The target is an Nbr1 FW domain-containing protein from Pseudoalteromonas, or possibly one domain of it: MDLELKTGYGTKFIKDVTIPDGSPIAVNTSFIKTWRVQNVGTIAWQNKRLQRVTPQDPNLCYSVNSVELPTVRPGEVIDISVEFTTPPYPGTCRTDWKMVDLNGNFTFPSKQGLYSIIHVVEATL

The starting binder is a nanobody: EVQLVESGGGLVQPGGSLRLSCAASGFTISTSLMAWFRQAPGKEREGVSGISTARGTTYYADSVKGRFTISSDNAKNTVYLQMNSLRPEDTAVYYCARAYAISPDISSPENVDYWGKGTLVTVSS

Backbone model:
């Protein structure tokens, strides 16, 4: 059961606008991940943030802990972007993100959320 | 719609200086990865410099380190490339770019999602 539908909140993931899953990205590289999402509920998203739920870790991609979201009315589509920096050694870098209100409460507690997953590779000489 | 408009190219003698400007519209550079590339006749387009405008981190190709400086003015939505101590081998069309990834050596033009039209720089006696 989707508890969010009872509150009038609804979200739909549309696409990865940048950085498809498993993209190879070199070490020490800055990149922008952009997700496209749609408000499919009956209530506007107001005073919301997209919050990283994967702890900061030197073995993972660095990012800010959250980004502010604009007001998104029912039916509207937005792109959400986060800048990351890859660590200095190869590996898989996955980060997960969820929408929160100003108090840190999840807007979609039963949803997986958004994620970025890339393969960090050695720089080519 | 996204536009990148370069200006400031021209003819200059060896040892001279030029300042290139890239005025952006249709997006806000303050959360973007921006770069300059160049292409000399008969050569592949190569990275020159890059900037994370959000973090202020700058990147330079080895061939221009110490001579070129990238900067941004977020209030004017504009990126600059100050080119000092110019050499004949700096002769090229210089392109402003918005990128979704920038590595430290700026080696990947395939990470550019929008190119400007370019401005010609000629360094000659």
């Amino acid at each position: 059961m989707d508890l969010e539908l009872k509150t009038g909140y609804g979200t739909k993931f549309i696409k990865d606008v940048t950085i498809p899953d498993g993209s190879p990205i070199a070490v020490n590289t800055s990149f922008i991940k952009t997700w496209r999402v749609q408000n499919v509920g009956t209530i506007a998203w107001q005073n919301k943030r997209l919050q990283r739920v994967t702890p900061q870790d030197p073995n993972l991609c660095y990012s800010v802990n959250s980004v502010e979201l604009p007001t998104v009315r029912p039916g509207e589509v937005i792109d959400i972007s986060v800048e990351f920096t890859t660590p200095p050694y190869p590996g898989t870098c996955r980060t997960d993100w969820k929408m929160v209100d100003l108090n840190g409460n999840f807007t979609f507690p039963s949803k997986q959320g958004l994620y970025s997953i890339i393969h960090v590779v050695e720089a080519t000489l | 719609e996204v536009q990148l408009v370069e200006s400031g190219g021209g003819l200059v003698q060896p040892g001279g200086s030029l300042r290139l400007s890239c005025a952006a519209s249709g997006f806000t550079i303050s959360t973007s990865l921006m770069a300059w590339f160049r292409q000399a006749p008969g050569k592949e387009r190569e990275g020159v410099s890059g900037i994370s405008t959000a973090r202020g981190t700058t990147y330079y190709a080895d061939s221009v380190k110490g001579r070129f400086t990238i900067s941004s003015d977020n209030a004017k939505n504009t990126v600059y490339l100050q080119m000092n101590s110019l050499r004949p081998e700096d002769t090229a069309v210089y392109y402003c770019a918005r990128a979704y990834a920038i590595s430290p050596d700026i080696s990947s033009p395939e990470n550019v999602d929008y190119w400007g039209k370019g401005t010609l720089v000629t360094v000659s006696s």

The site comprises target strand residues Ile25, Asn28 to Ile32, Glu83 and Thr85, with loop residues Thr18, Ile19, Val27 and Tyr62. All three binder loops, CDR1, CDR2 and CDR3, reach it. Numbering is sequential along each chain rather than following an antibody scheme. All structures and binding outcomes here are computed, with no affinity measurements behind them. Each variant is built on and compared with the baseline, the best design so far.

## Positions 33 and 103

In which direction do leucine 33 to histidine and serine 103 to threonine push binding?

Sharply downward, by prediction. Binder Leu33 rests against target Ser30, Phe31 and Ile32, and binder Ser103 against target Thr29, but the variant has no reliable placement. Polar histidine may suit this largely hydrophobic patch poorly, though either substitution could be responsible.

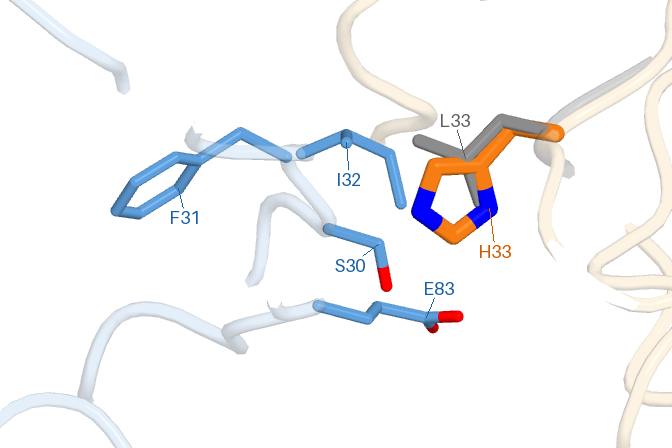
Leucine 33 to histidine, overlaid on the baseline pose near target Ser30 to Ile32, with the old side chain gray, the new orange and the target blue. Dashes in these pictures mark polar contacts in a single prediction; a bond that most other predictions lack is treated as absent in the text.

## Positions 33 and 104

What would you expect from leucine 33 to tyrosine with proline 104 to phenylalanine?

Expect much weaker binding, with no dependable bound arrangement. Tyrosine may crowd the leucine's patch, while removing the proline, which lies against target Asn28, may loosen CDR3.

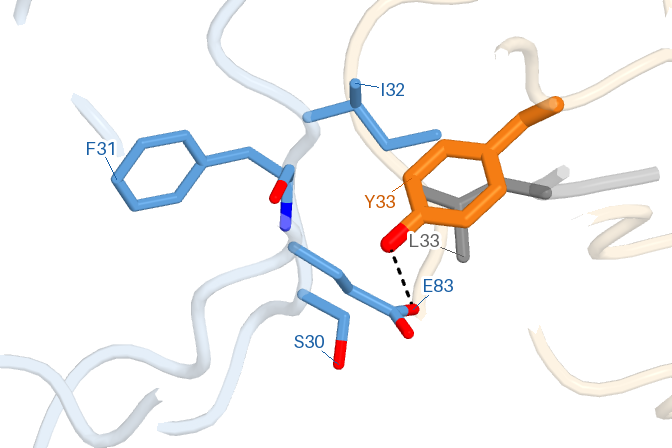
Leucine 33 to tyrosine, beside target Ser30 to Ile32 and Glu83.

## Positions 102 and 106

Do isoleucine 102 to valine and isoleucine 106 to glycine help or harm binding?

They help predicted binding, and both enter the baseline. Binder residue 102 keeps its backbone hydrogen bond to target Ser30, and 106 has no lasting contact either way. Binder Tyr59 gains packing against Ser30, while binder Arg55 loses its hydrogen bond to the target's Glu83 backbone. These shifts do not clearly explain the gain.

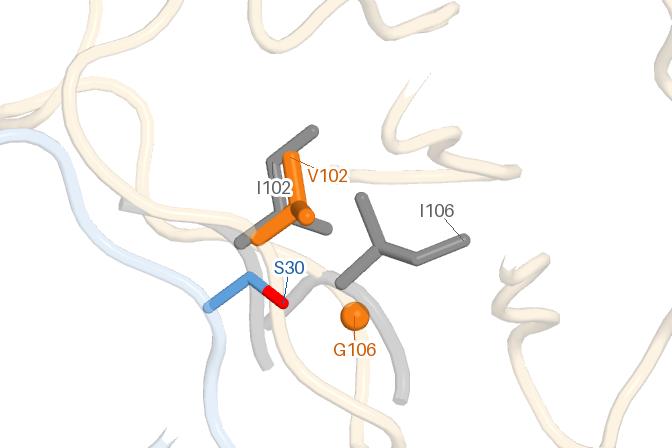
Isoleucine 102 to valine and isoleucine 106 to glycine, with target Ser30.

## Positions 52 and 54

Which way do serine 52 to tyrosine and alanine 54 to asparagine move binding?

Far downward, the prediction says. Binder Ser52 hydrogen-bonds to target Glu83, which binder Ala54 only grazes. The variant cannot be placed confidently, perhaps because larger side chains lack room here.

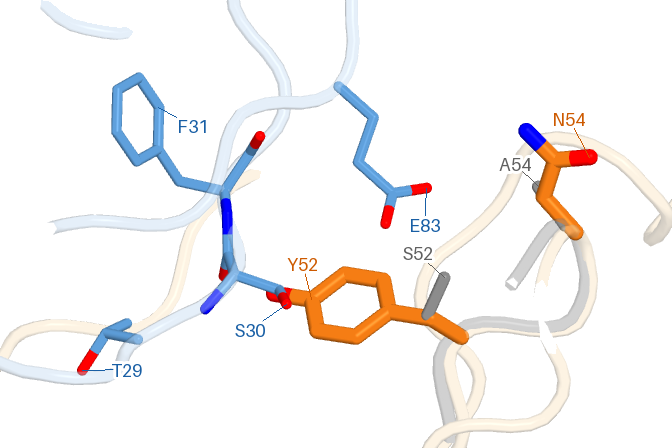
Serine 52 to tyrosine and alanine 54 to asparagine, overlaid on the baseline pose near target Ser30 and Glu83.

## Positions 33 and 101

What should follow from leucine 33 to tryptophan with alanine 101 to isoleucine?

Expect far weaker binding. Both original residues touch target Phe31, and the variant finds no convincing fit. Added bulk could overfill that area, but this pair alone cannot show which substitution matters.

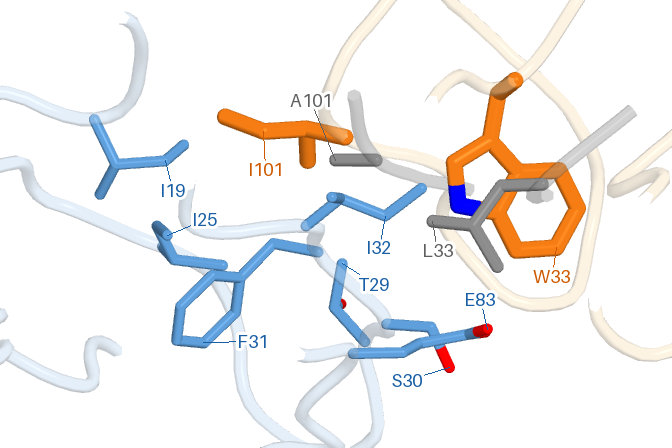
Leucine 33 to tryptophan and alanine 101 to isoleucine, around target Ile19, Ile25 and Phe31.

## Positions 55 and 101

Does arginine 55 to phenylalanine with alanine 101 to aspartate help or harm?

It harms predicted binding greatly and leaves the placement uncertain. Binder Arg55 leans on target Tyr62 and hydrogen-bonds to target Thr85, a bond phenylalanine's ring cannot supply. Aspartate may also put an unwelcome charge beside target Phe31.

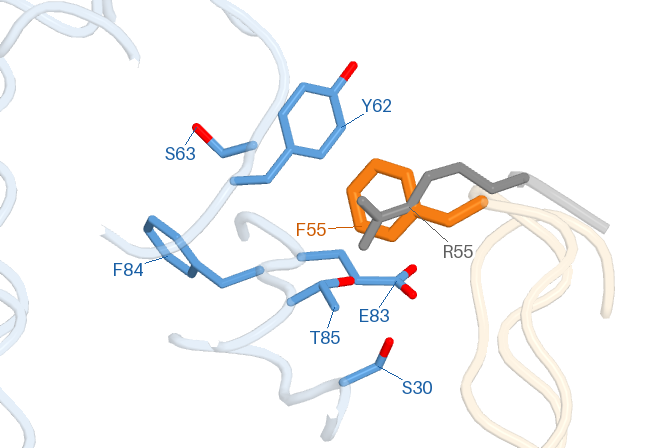
Arginine 55 to phenylalanine, near target Tyr62, Glu83 and Thr85.

## Position 101

In which direction does alanine 101 to isoleucine alone push binding?

Upward, by prediction, and it joins the baseline. Alanine packs against only target Phe31, whereas isoleucine also reaches target Ile19 and Ile25, probably filling a hydrophobic hollow. This implicates the tryptophan, alone or in combination, in the earlier pairing.

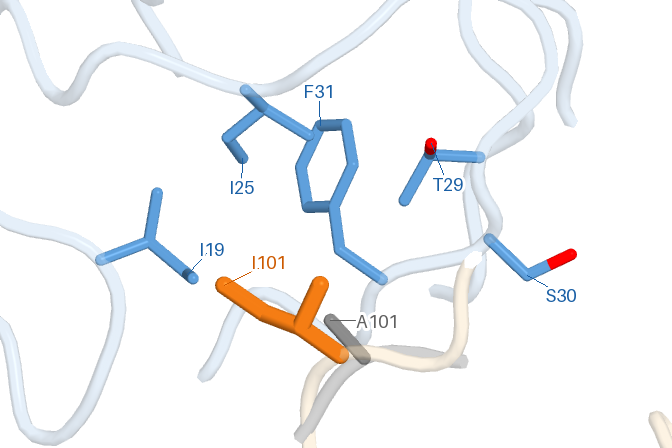
Alanine 101 to isoleucine, with target Ile19, Ile25 and Phe31.

## Positions 33 and 59

What would you expect from leucine 33 to isoleucine with tyrosine 59 to threonine?

Expect a large loss of binding, with no trustworthy pose. Binder Tyr59 both packs against and hydrogen-bonds to target Ser30, and threonine is probably too short for that. Isoleucine's different branching may also fit poorly at 33.

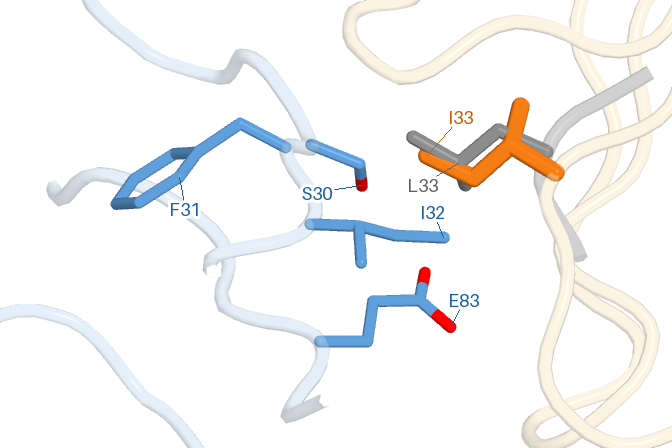
Leucine 33 to isoleucine, beside target Ser30 to Ile32 and Glu83.

## Positions 52 and 101

Do serine 52 to arginine and isoleucine 101 to valine help or harm?

They harm modelled binding severely, leaving the complex ill-defined. Arginine could attract target Glu83 but may not fit the serine's space. Valine may reach less far toward target Ile19 and Ile25.

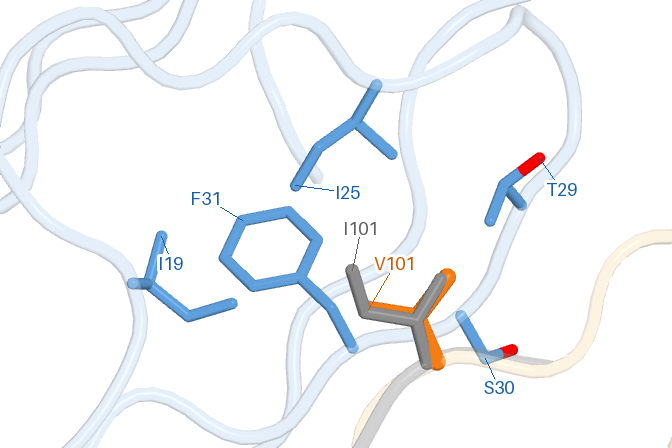
Isoleucine 101 to valine, overlaid on the baseline pose near target Ile19, Ile25 and Phe31.

## Positions 55 and 102

Where do arginine 55 to asparagine and valine 102 to leucine take binding?

Steeply downward, as computed. Binder Asn55 merely brushes target Glu83, giving up the arginine's contacts with target Tyr62 and Thr85. Binder Leu102 keeps the backbone bond to target Ser30, but binder Tyr59 stops packing there. Losing arginine's reach is a plausible cause, though not an isolated one.

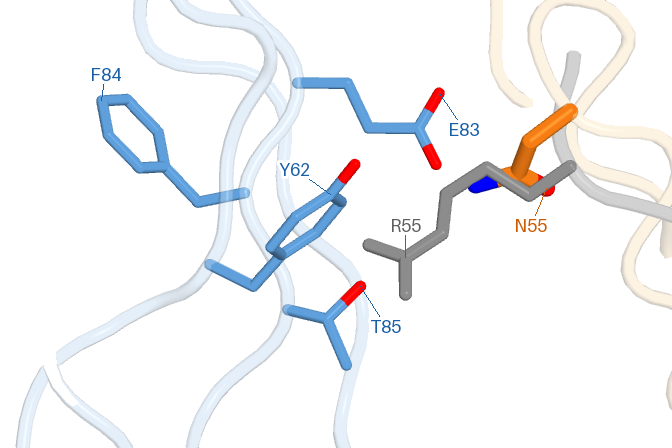
Arginine 55 to asparagine, near target Tyr62, Glu83 and Thr85.

## Position 100

What would you expect from tyrosine 100 to histidine?

Expect roughly unchanged binding, so the baseline keeps tyrosine. Histidine preserves the backbone hydrogen bond with target Ile32 and the packing against target Thr18. The lost packing against target Ile19 apparently matters little.

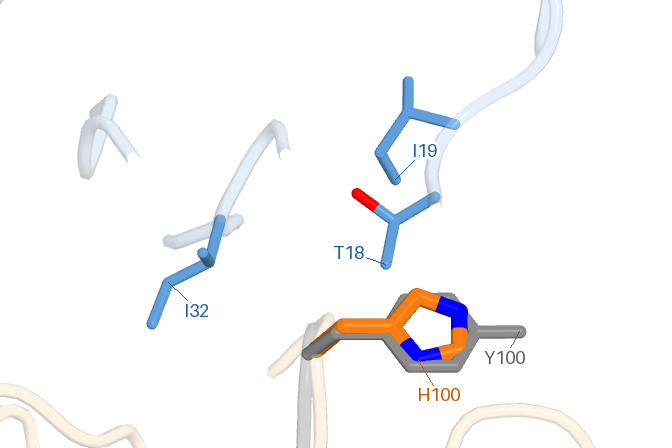
Tyrosine 100 to histidine, with target Thr18, Ile19 and Ile32.

## Positions 59 and 100

Does tyrosine 59 to lysine with tyrosine 100 to threonine help or harm?

It harms predicted binding badly. Binder Lys59 loses hold of target Ser30. Binder Thr100 retains the backbone bond to target Ile32 but no longer packs against target Thr18 or Ile19. Backbone pairing seemingly needs side-chain support.

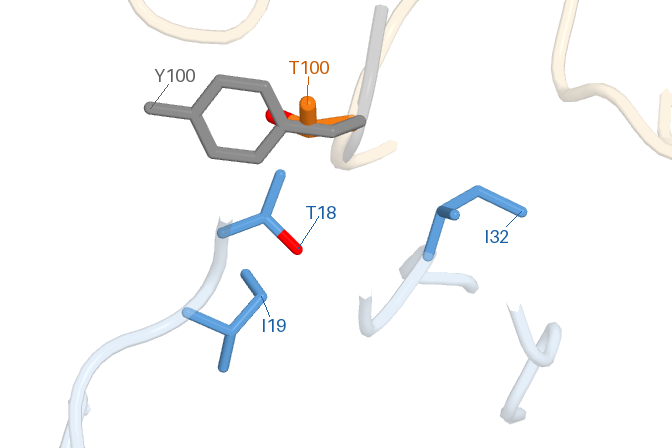
Tyrosine 100 to threonine, with target Thr18, Ile19 and Ile32.

## Positions 105 and 108

In which direction do aspartate 105 to glycine and serine 108 to arginine push binding?

Upward in the prediction, and both pass into the baseline. Binder Asp105 only skims target Ala123 and Thr124, while Gly105 and either residue at 108 make no persistent contact. Binder Pro104 takes over from Ser103 against target Thr29. Altered loop shape or charge might help, but the contacts leave the cause open.

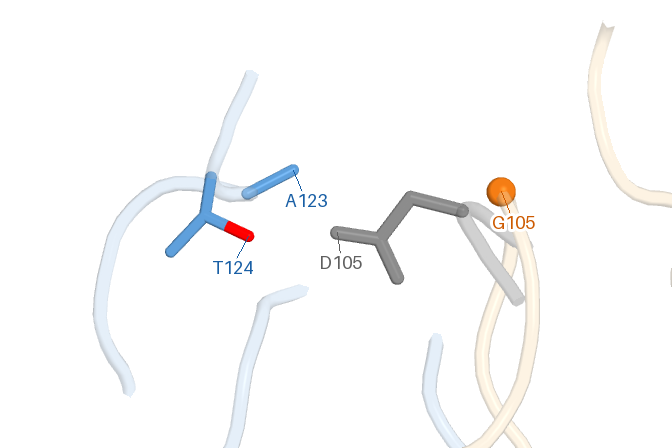
Aspartate 105 to glycine, near target Ala123 and Thr124.

## Positions 52 and 59

What should follow from serine 52 to asparagine with tyrosine 59 to lysine?

Expect much weaker binding and no reliable placement. The original residues hydrogen-bond to target Glu83 and Ser30, respectively. Both replacements are polar, so length and shape probably matter too.

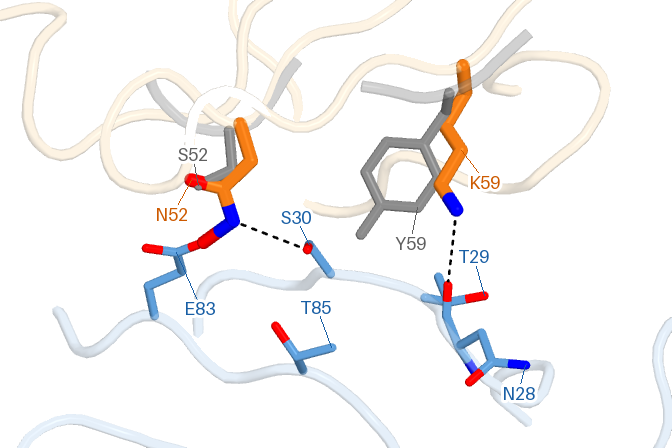
Serine 52 to asparagine and tyrosine 59 to lysine, near target Ser30 and Glu83.

## Positions 33 and 59 revisited

Do leucine 33 to tryptophan and tyrosine 59 to glutamate help or harm?

They harm computed binding greatly, and no convincing complex emerges. Tryptophan may crowd the patch around target Phe31, while glutamate removes the ring that lies against target Ser30.

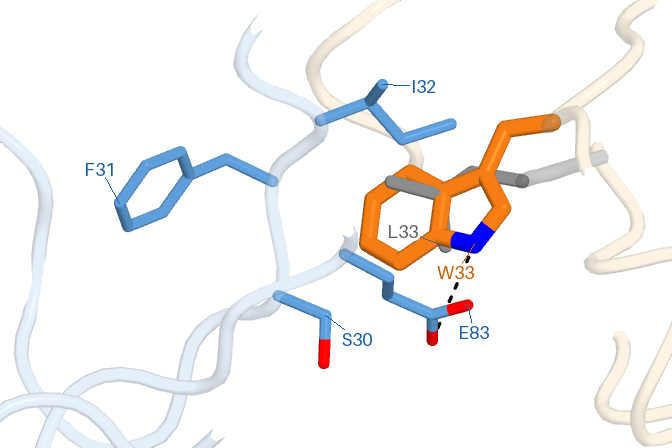
Leucine 33 to tryptophan, beside target Ser30 to Ile32 and Glu83.

## Positions 33 and 101 revisited

Which way do leucine 33 to tyrosine and isoleucine 101 to glutamate move binding?

Far downward, by prediction. Binder Tyr33 keeps the leucine's packing and adds hydrogen bonds to target Glu83 and the Phe31 backbone. Binder Arg55 trades target Tyr62 for packing and a salt bridge with Glu83. However, binder Glu101 scarcely meets target Ile19, Ile25 and Phe31, and binder Tyr59 loses target Ser30. These losses, with a charge beside hydrophobic residues, probably outweigh the new bonds.

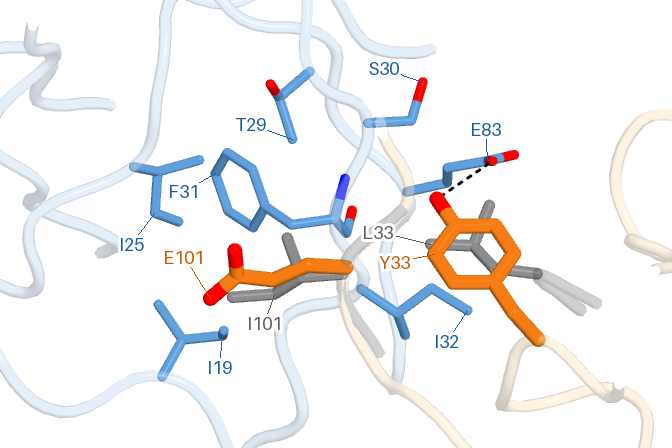
Leucine 33 to tyrosine and isoleucine 101 to glutamate, around target Ile19, Ile25, Phe31 and Glu83.

## The resulting design

The best design overall is: EVQLVESGGGLVQPGGSLRLSCAASGFTISTSLMAWFRQAPGKEREGVSGISTARGTTYYADSVKGRFTISSDNAKNTVYLQMNSLRPEDTAVYYCARAYIVSPGGSRPENVDYWGKGTLVTVSS

It carries isoleucine 102 to valine, isoleucine 106 to glycine, alanine 101 to isoleucine, aspartate 105 to glycine and serine 108 to arginine. Its predicted binding is far better than the starting binder's, and its interface is confidently modelled.

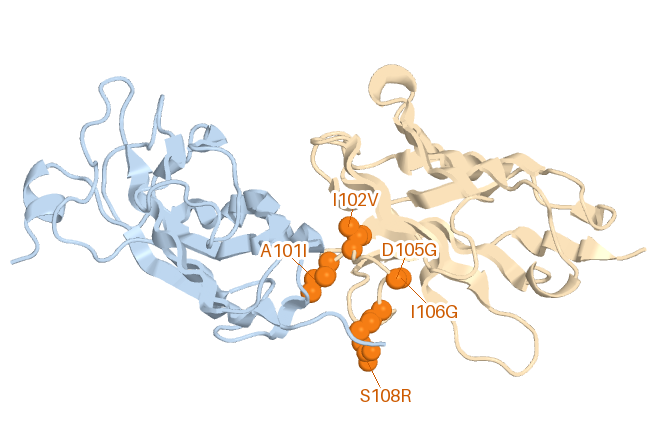
The final complex, with the target pale blue, the binder pale orange and the substituted side chains as orange spheres.

What does this target want from a binder?

The predictions favor a CDR3 whose backbone at 100 and 102 pairs with target Ile32 and Ser30. They favor isoleucine at 101 against target Ile19, Ile25 and Phe31, the only gain traced to a single substitution. A ring at 100, tyrosine or histidine, covers target Thr18, and proline at 104 meets target Asn28 and Thr29. Binder Val102 with Gly106, and Gly105 with Arg108, are supported only as pairs.

Elsewhere, the predictions favor keeping leucine at 33 against target Ser30 to Ile32, small serine at 52 for target Glu83, long arginine at 55 for target Tyr62 and Thr85, and tyrosine at 59 for target Ser30. Every variant altering these fares far worse, although each carries two substitutions. With that caution, the predictions argue against bulk at 33 or 52, shorter side chains at 55 or 59, and negative charge at 101.